# Designing a minibinder against a clostridial carbonic anhydrase

Our target is a carbonic anhydrase from Clostridia.

Target sequence: MSRCHACVLTCMDYRIQYPVSRWLENKGLKENYDYIALPGASRNFLSEGKVAMIETSIRLHQIKEVYLIHHEDCGAYGLGNLPVEEQLKRQEEDMRQAAQVIKARYPHLVIHLVFVHLDGSILEV

Starting minibinder: SILSRLSPQDRRAFEIAYRLYRERGRFPTTYEIAVALARDAGSRGQDGTVRRRDVEAIRRLLLEALR

This is the structural model for those sequences.
Amino acid sequence: MSRCHACVLTCMDYRIQYPVSRWLENKGLKENYDYIALPGASRNFLSEGKVAMIETSIRLHQIKEVYLIHHEDCGAYGLGNLPVEEQLKRQEEDMRQAAQVIKARYPHLVIHLVFVHLDGSILEV
Amino acid sequence: SILSRLSPQDRRAFEIAYRLYRERGRFPTTYEIAVALARDAGSRGQDGTVRRRDVEAIRRLLLEALR
């Protein structure tokens, strides 16, 4: 059975694709994570409390960690005219709620909340 | 001053937080400090990451220094 260490749920935004990829490689995850890119990233879990998007990765690859990756000027949030600190605050609320949904069903998973600035710098929340 | 006991990296982070305090005229939030540190090359960890718990520690040191 194929295994990988992590599942990464990130935004589809092209501006963060390389910074995210490089950061994951620097963490030792090169070729060792499933990759899901959706507008609004983990916000997609909140409407129904479902974790279906990552369940294939859990079932088939026996992942141990989940990375929820949001970013500055995310079009799904429409907050790009606000100070980046306020954008982060709003997105963190959603990331933590999504993490609670995941943990309720898969308490063994280690969950990382990540915010990517447009200059490519990264904050783990 | 507790600054003499900080590593060079922690001293740099504290100085950035203090600069925010001076520039804004008020005690900066954890979010404001986090963003500033994430954008500063000398404040990032070995994997290029700034972690919120480290920011919270720096913010507490700033509060102590300002008492």

All the structures and binding effects we will discuss are computed predictions, and experiments might show something different.

## Round 1: V35D

We begin in the binder's second helix, where Val35 rests against the target's Val84 and Glu85. With aspartate there, the modelled interface deteriorates. The binder can no longer be placed reliably, perhaps because a negative charge suits neither a nonpolar neighbour nor an acidic one. The start remains our working design, the best so far and the basis for the next edit.

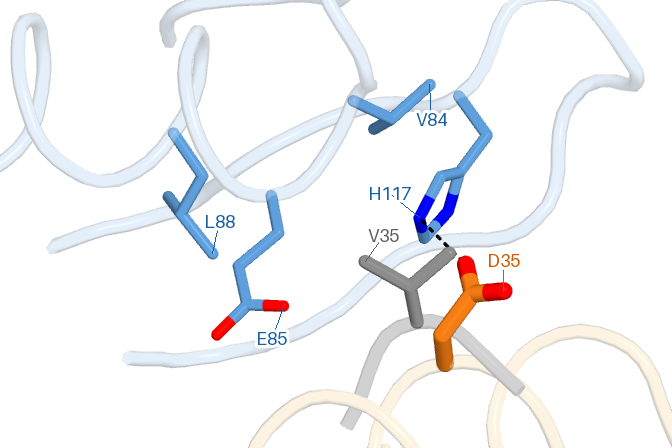
V35D near target Val84, Glu85, Leu88 and His117, with the old side chain gray, the new one orange and target residues blue. The close-ups each come from a single predicted structure, whose polar contacts are dashed; a bond that most other predictions lack is treated as absent in the text.

## Round 2: E32K

On the same helix, Glu32 touches target Glu85, and we reverse its charge. Lysine is predicted to be damaging, so glutamate stays. We might have expected opposite charges to help, and with the binder's placement uncertain, the contacts offer no explanation.

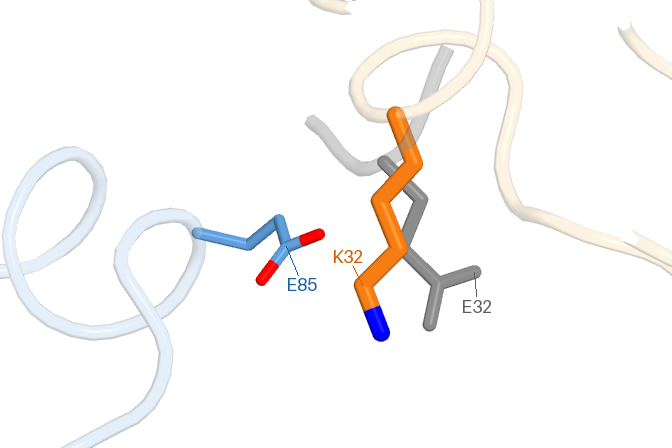
E32K laid onto the earlier pose, beside target Glu85.

## Round 3: T49R

Thr49, in the binder's strand, hydrogen-bonds to target Trp23 and touches Glu124. Arginine here brings a predicted loss, and we set it aside. No dependable pose emerges; a long, charged side chain probably cannot reproduce threonine's close fit.

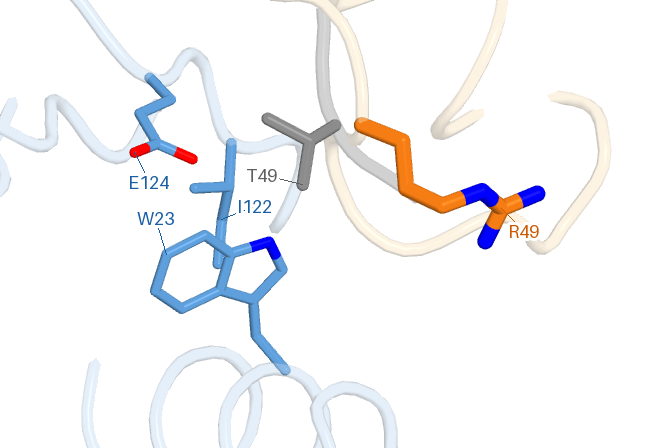
T49R with target Trp23, Ile122 and Glu124.

## Round 4: Y31Q

Back in the second helix, Tyr31 lies against target Leu88, Lys89 and Glu92, hydrogen-bonding to the last. The glutamine variant is expected to be a weaker binder, so we keep tyrosine. The variant's pose is unresolved, but glutamine can still form hydrogen bonds, which points to the missing ring.

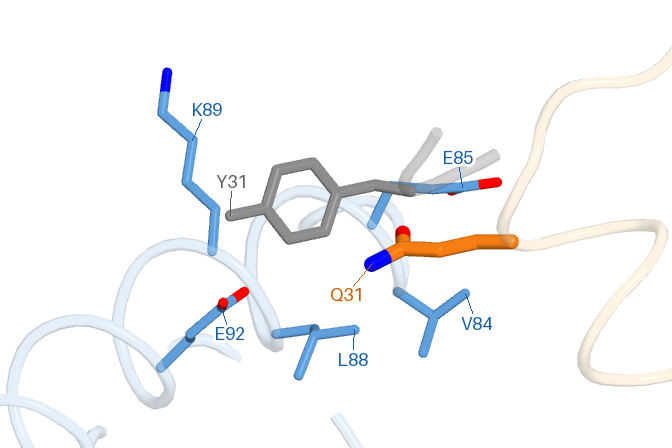
Y31Q with target Val84, Glu85, Leu88, Lys89 and Glu92.

## Round 5: A34Y

One turn along, Ala34 touches target Leu123. What happens with a much larger tyrosine? The edit is predicted to be tolerated, with no gain. Its pose is too uncertain to tell us where the ring goes, and alanine stays.

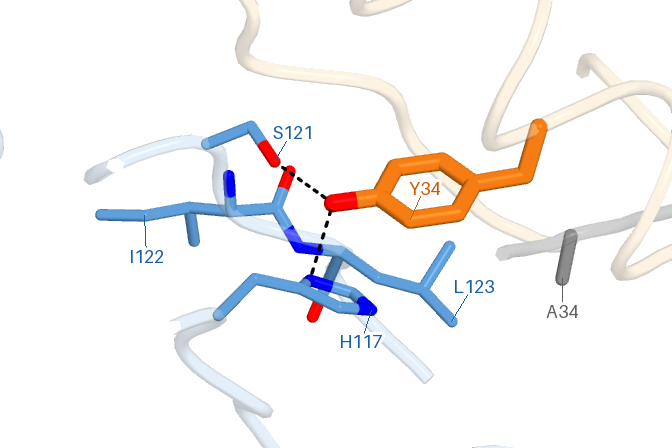
A34Y with target His117, Ser121, Ile122 and Leu123.

## Round 6: R52K

Arg52, in the binder's third helix, forms a salt bridge with target Glu92, close to the like-charged Arg96. It also touches target Val125 and shares a backbone hydrogen bond with Glu124. Lysine is predicted to weaken binding and is dropped. We get no reliable pose, but charge alone seems insufficient; arginine's reach or broad tip may matter.

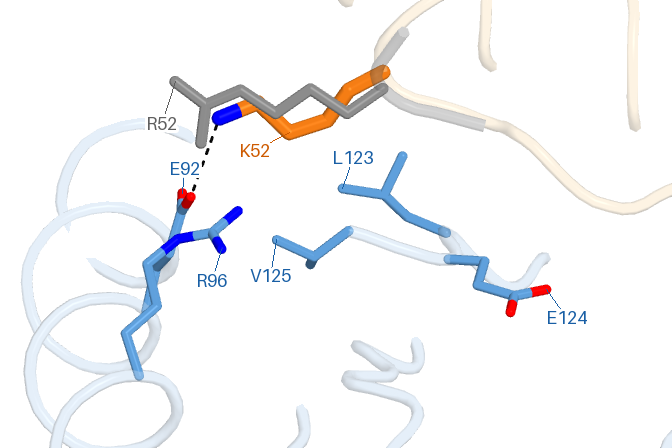
R52K with target Glu92, Arg96, Glu124 and Val125.

## Round 7: A41L

Ala41, in the binder's second helix, has no consistent contact with the target. With leucine, the modelled interface improves, and this becomes the working design.

Leu41 has no consistent contact either, but the binder shifts. Its Tyr31 now meets target Val84 and hydrogen-bonds to His117, giving up the Lys89 contact and the bond to Glu92. Binder Arg24 loses its salt bridge to target Glu85. The benefit appears indirect, perhaps through how the binder's own helices fit together.

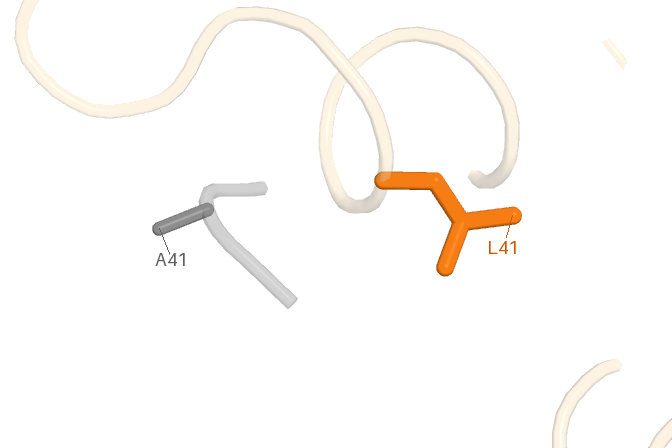
A41L with the old binder laid onto the new pose and no target residue close enough to draw.

## Round 8: D47L

In this new pose, Asp47 in a binder loop sits against target Trp23 and Asn26. Replacing it with leucine gives a large predicted loss, so aspartate stays. The binder's position becomes unclear; possibly the loop needs a small polar residue to hold its shape.

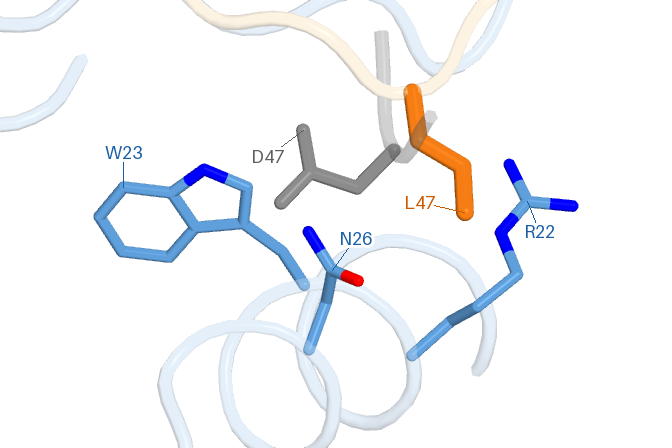
D47L with target Arg22, Trp23 and Asn26.

## Round 9: G42L

Gly42, in the binder's second helix, makes no lasting target contact. Leucine here is predicted to strengthen binding greatly, and we carry it forward.

Leu42 reaches target Ser121. Binder Tyr31 adds contact with target Leu123, and binder Thr49 with Trp23 and Ile122. Binder Val35 leaves target His117, while binder Arg39 loses a bond to the target's Asp119 backbone but escapes the like charge of Arg22. Leucine plausibly both fills a gap and steadies the helix.

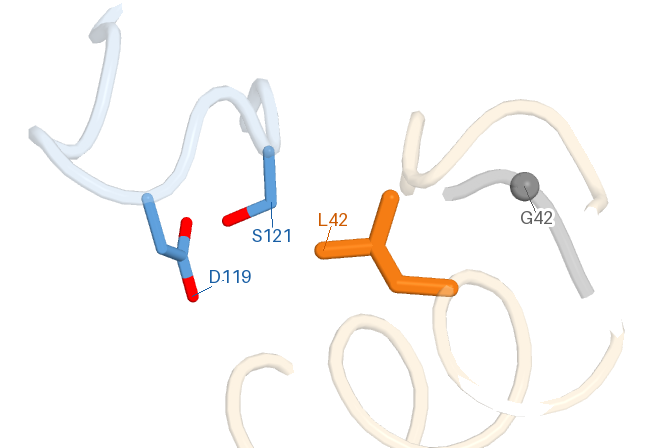
G42L near target Asp119 and Ser121, with the old binder laid onto the new pose.

## Round 10: A38T

A turn earlier, Ala38 just grazes target Ser121. With threonine, the modelled interface deteriorates sharply, and we discard the edit. Thr38 does hydrogen-bond to Ser121, but binder Gly48 loses its backbone bond to target Ile122, and binder Thr49 loses packing against Trp23 and Ile122. A side chain branching so near the backbone may push the binder's strand out of place.

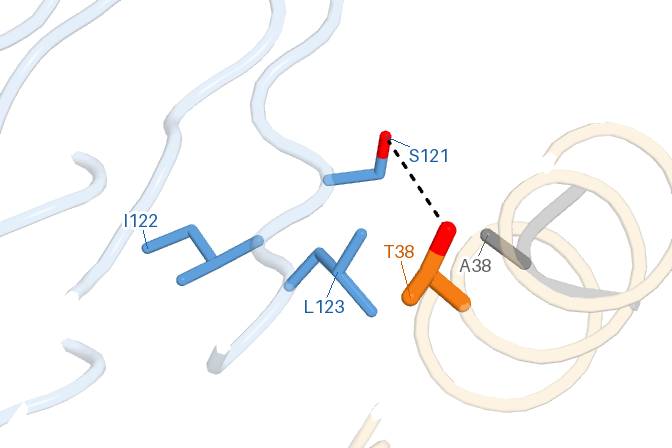
A38T with target Ser121, Ile122 and Leu123.

## Round 11: R51H

On the binder's strand, Arg51 lies along target Glu124 and forms a salt bridge with it, near the target's positive Lys27. Histidine is predicted to be very damaging, so arginine stays. His51 touches and hydrogen-bonds to Glu124, but the salt bridge goes, as does binder Thr49's contact there. Being mostly neutral, histidine probably complements this acid poorly.

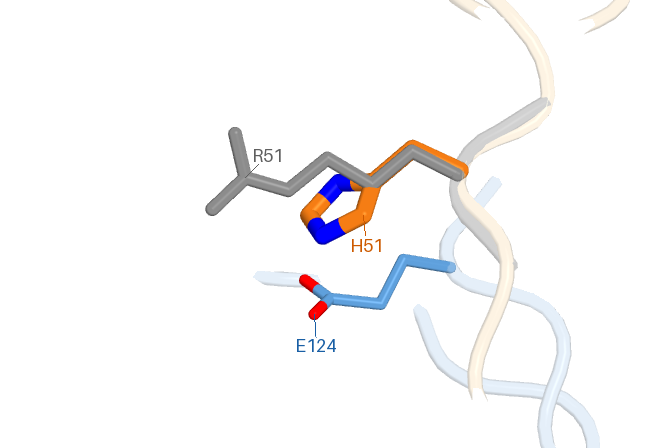
R51H beside target Glu124.

## Round 12: R52F

We return to binder Arg52, the partner of target Glu92, and try phenylalanine. This is expected to be a much weaker binder and is not kept. The ring contacts target Leu88, Leu123 and Val125, and the backbone bond to Glu124 survives. Apparently that cannot repay the lost salt bridge and the lost hydrogen bonds from binder Gly48 and Thr49 to target Ile122 and Trp23.

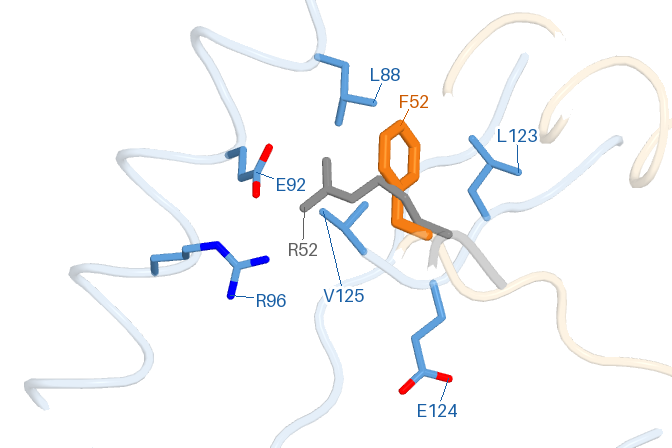
R52F with target Leu88, Glu92, Arg96, Leu123, Glu124 and Val125.

## Round 13: Y31D

Binder Tyr31 now nestles among target Val84, Glu85, Leu88, His117 and Leu123, with a hydrogen bond to His117. Aspartate brings a large predicted loss, and we reject it. No trustworthy pose remains, likely because we have put a short acid into a largely nonpolar site beside Glu85.

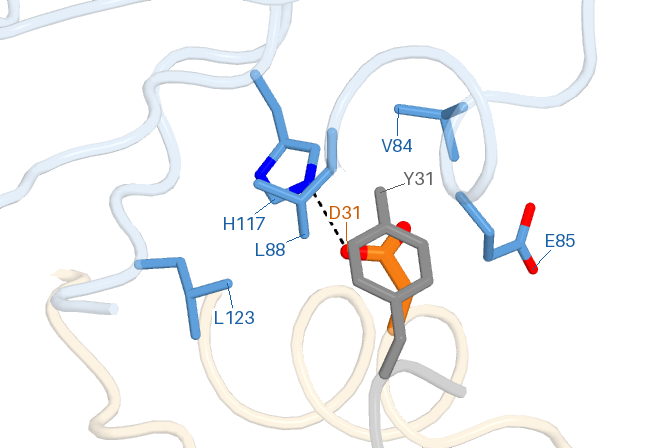
Y31D among target Val84, Glu85, Leu88, His117 and Leu123.

## Round 14: Y31F

Phenylalanine at the same position removes the hydroxyl from the tyrosine that bonds to target His117. Predicted binding is essentially unchanged, and the working design keeps tyrosine. Phe31 loses that bond and the Leu123 contact but holds target Val84, Glu85, Leu88 and His117. The ring seems to do most of the work.

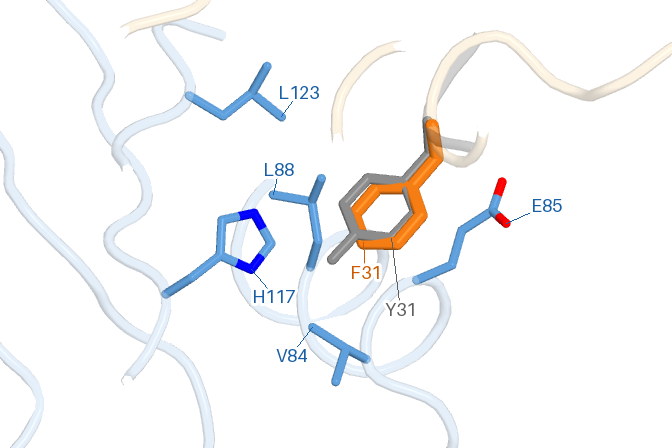
Y31F among target Val84, Glu85, Leu88, His117 and Leu123.

## Round 15: R51K

Next, lysine replaces binder Arg51, the salt-bridge partner of target Glu124. It is predicted to be tolerated, without an advantage, so we retain arginine. Lys51 touches Glu124 but shows no salt bridge. Positive charge nearby may therefore be enough, unlike at position 52.

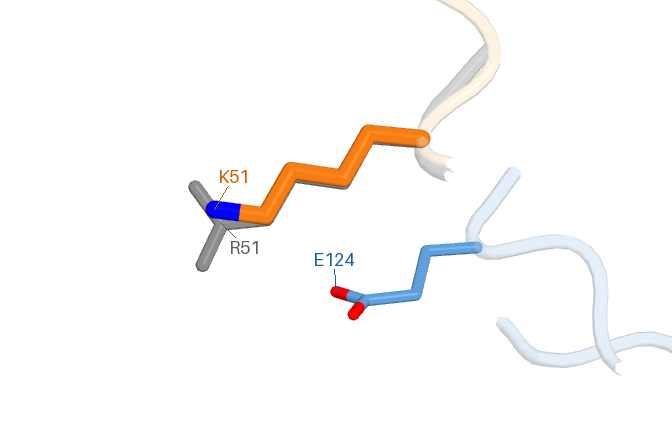
R51K beside target Glu124.

## Round 16: R51M

Now methionine takes the place of Arg51 against target Glu124. This is predicted to weaken binding severely, and we leave it behind. Met51 still touches Glu124, although binder Thr49 no longer does, and binder Arg39 gains a salt bridge to target Asp119. Methionine is long and flexible like lysine, so the missing charge is the likeliest cause.

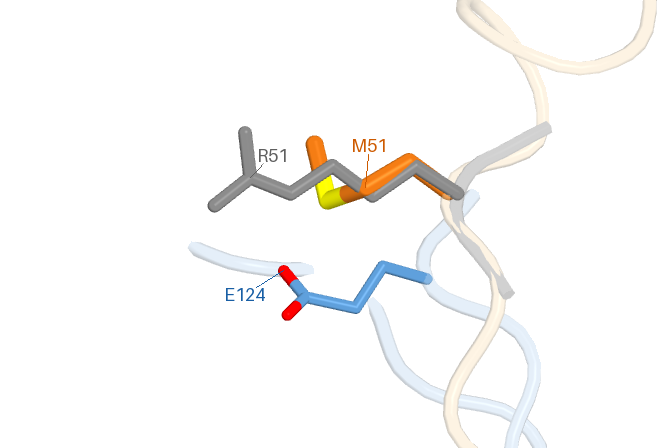
R51M beside target Glu124.

## Round 17: Y31V

Binder Tyr31, in its site around target Val84, Leu88 and His117, now becomes valine. The modelled interface deteriorates badly, and tyrosine stays. The pose is indeterminate, but the variants here together suggest that the site needs a large, flat ring, which a small hydrophobic group cannot replace.

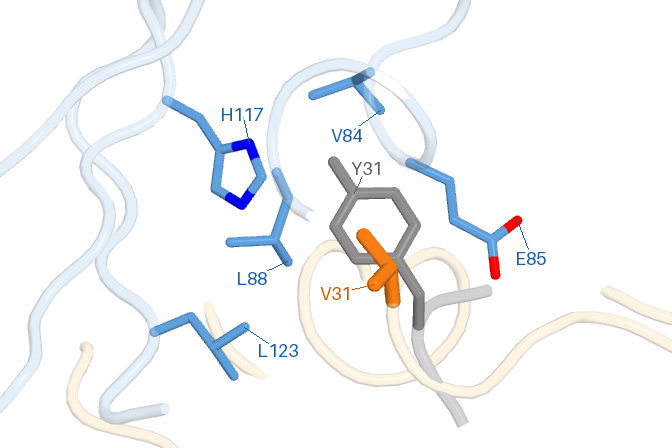
Y31V among target Val84, Glu85, Leu88, His117 and Leu123.

## Round 18: A34V

In the working design, Ala34 only brushes target Leu123. Valine makes little predicted difference and is not adopted. Val34 settles against Leu123 while binder Tyr31 loses that contact, so we may simply be trading one for another. Binder Leu42 also reaches target Asp119, with no evident benefit.

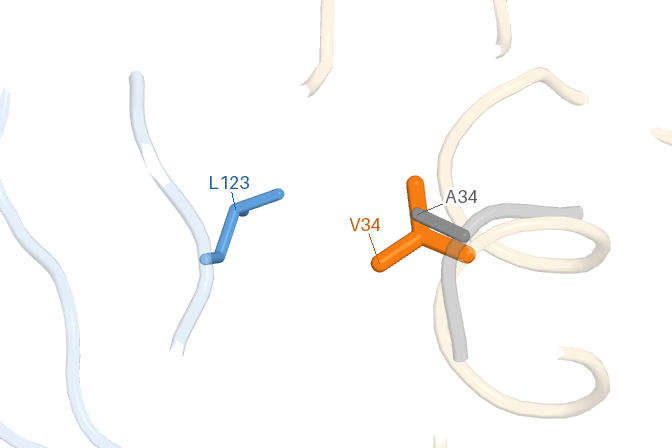
A34V beside target Leu123.

## Round 19: A38M

We revisit binder Ala38, lightly touching target Ser121, this time with methionine. The edit is predicted to be advantageous and joins the working design. Met38 spreads across target His117, Ser121 and Leu123, while binder Tyr31 and Val50 give up contact with Leu123. Its flexible, unbranched side chain can probably follow this surface in a way threonine cannot.

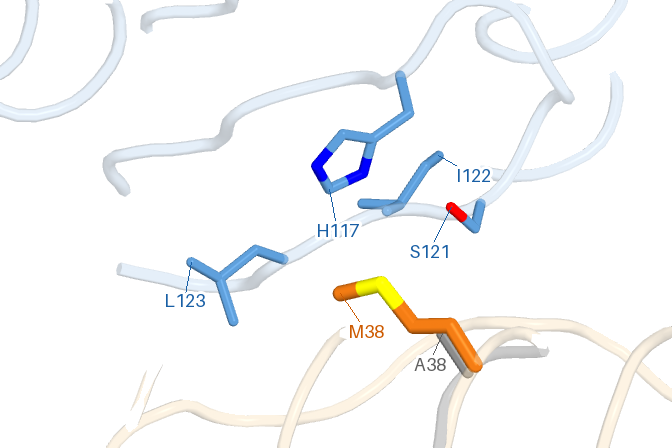
A38M with target His117, Ser121, Ile122 and Leu123.

## What this target wants

The best design of the series carries A41L+G42L+A38M and is expected to be a much stronger binder than the start.

Final sequence: SILSRLSPQDRRAFEIAYRLYRERGRFPTTYEIAVALMRDLLSRGQDGTVRRRDVEAIRRLLLEALR

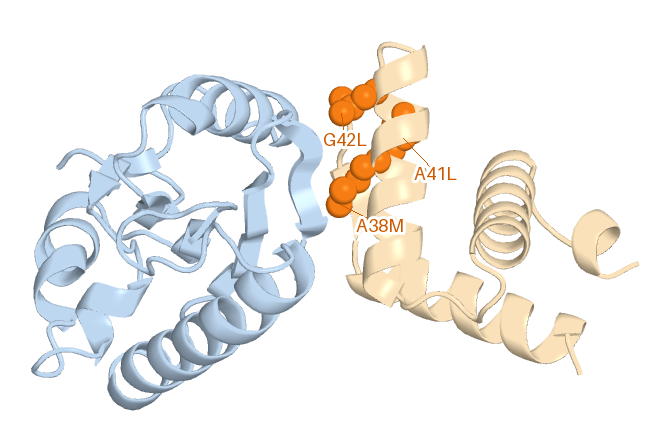
The final complex, with the target pale blue, the binder pale orange and the side chains of A41L+G42L+A38M as orange spheres.

So what do the predictions favor? First, a binder strand and its flanking residues pairing with the backbone of target Ile122 and Glu124, through Gly48, Val50 and Arg52. Along that stretch they favor Thr49 against target Trp23, arginine or lysine at 51 beside target Glu124, and arginine at 52 for target Glu92.

Second, they favor a helix with well-placed nonpolar bulk. That means an aromatic ring at 31 against target Val84, Glu85, Leu88 and His117, methionine at 38 over target His117, Ser121 and Leu123, and leucines at 41 and 42, which may help largely indirectly. Just before this helix, binder Thr29 hydrogen-bonds to target Glu85. Position 34 accepts larger residues without a gain.

The predictions disfavor removing the ring at 31 or the positive charge at 51, and putting lysine or phenylalanine at 52. They also disfavor lysine at 32, aspartate at 35, threonine at 38, leucine at 47 and arginine at 49. More generally, they suggest caution about any new contact that comes at the cost of the backbone pairing.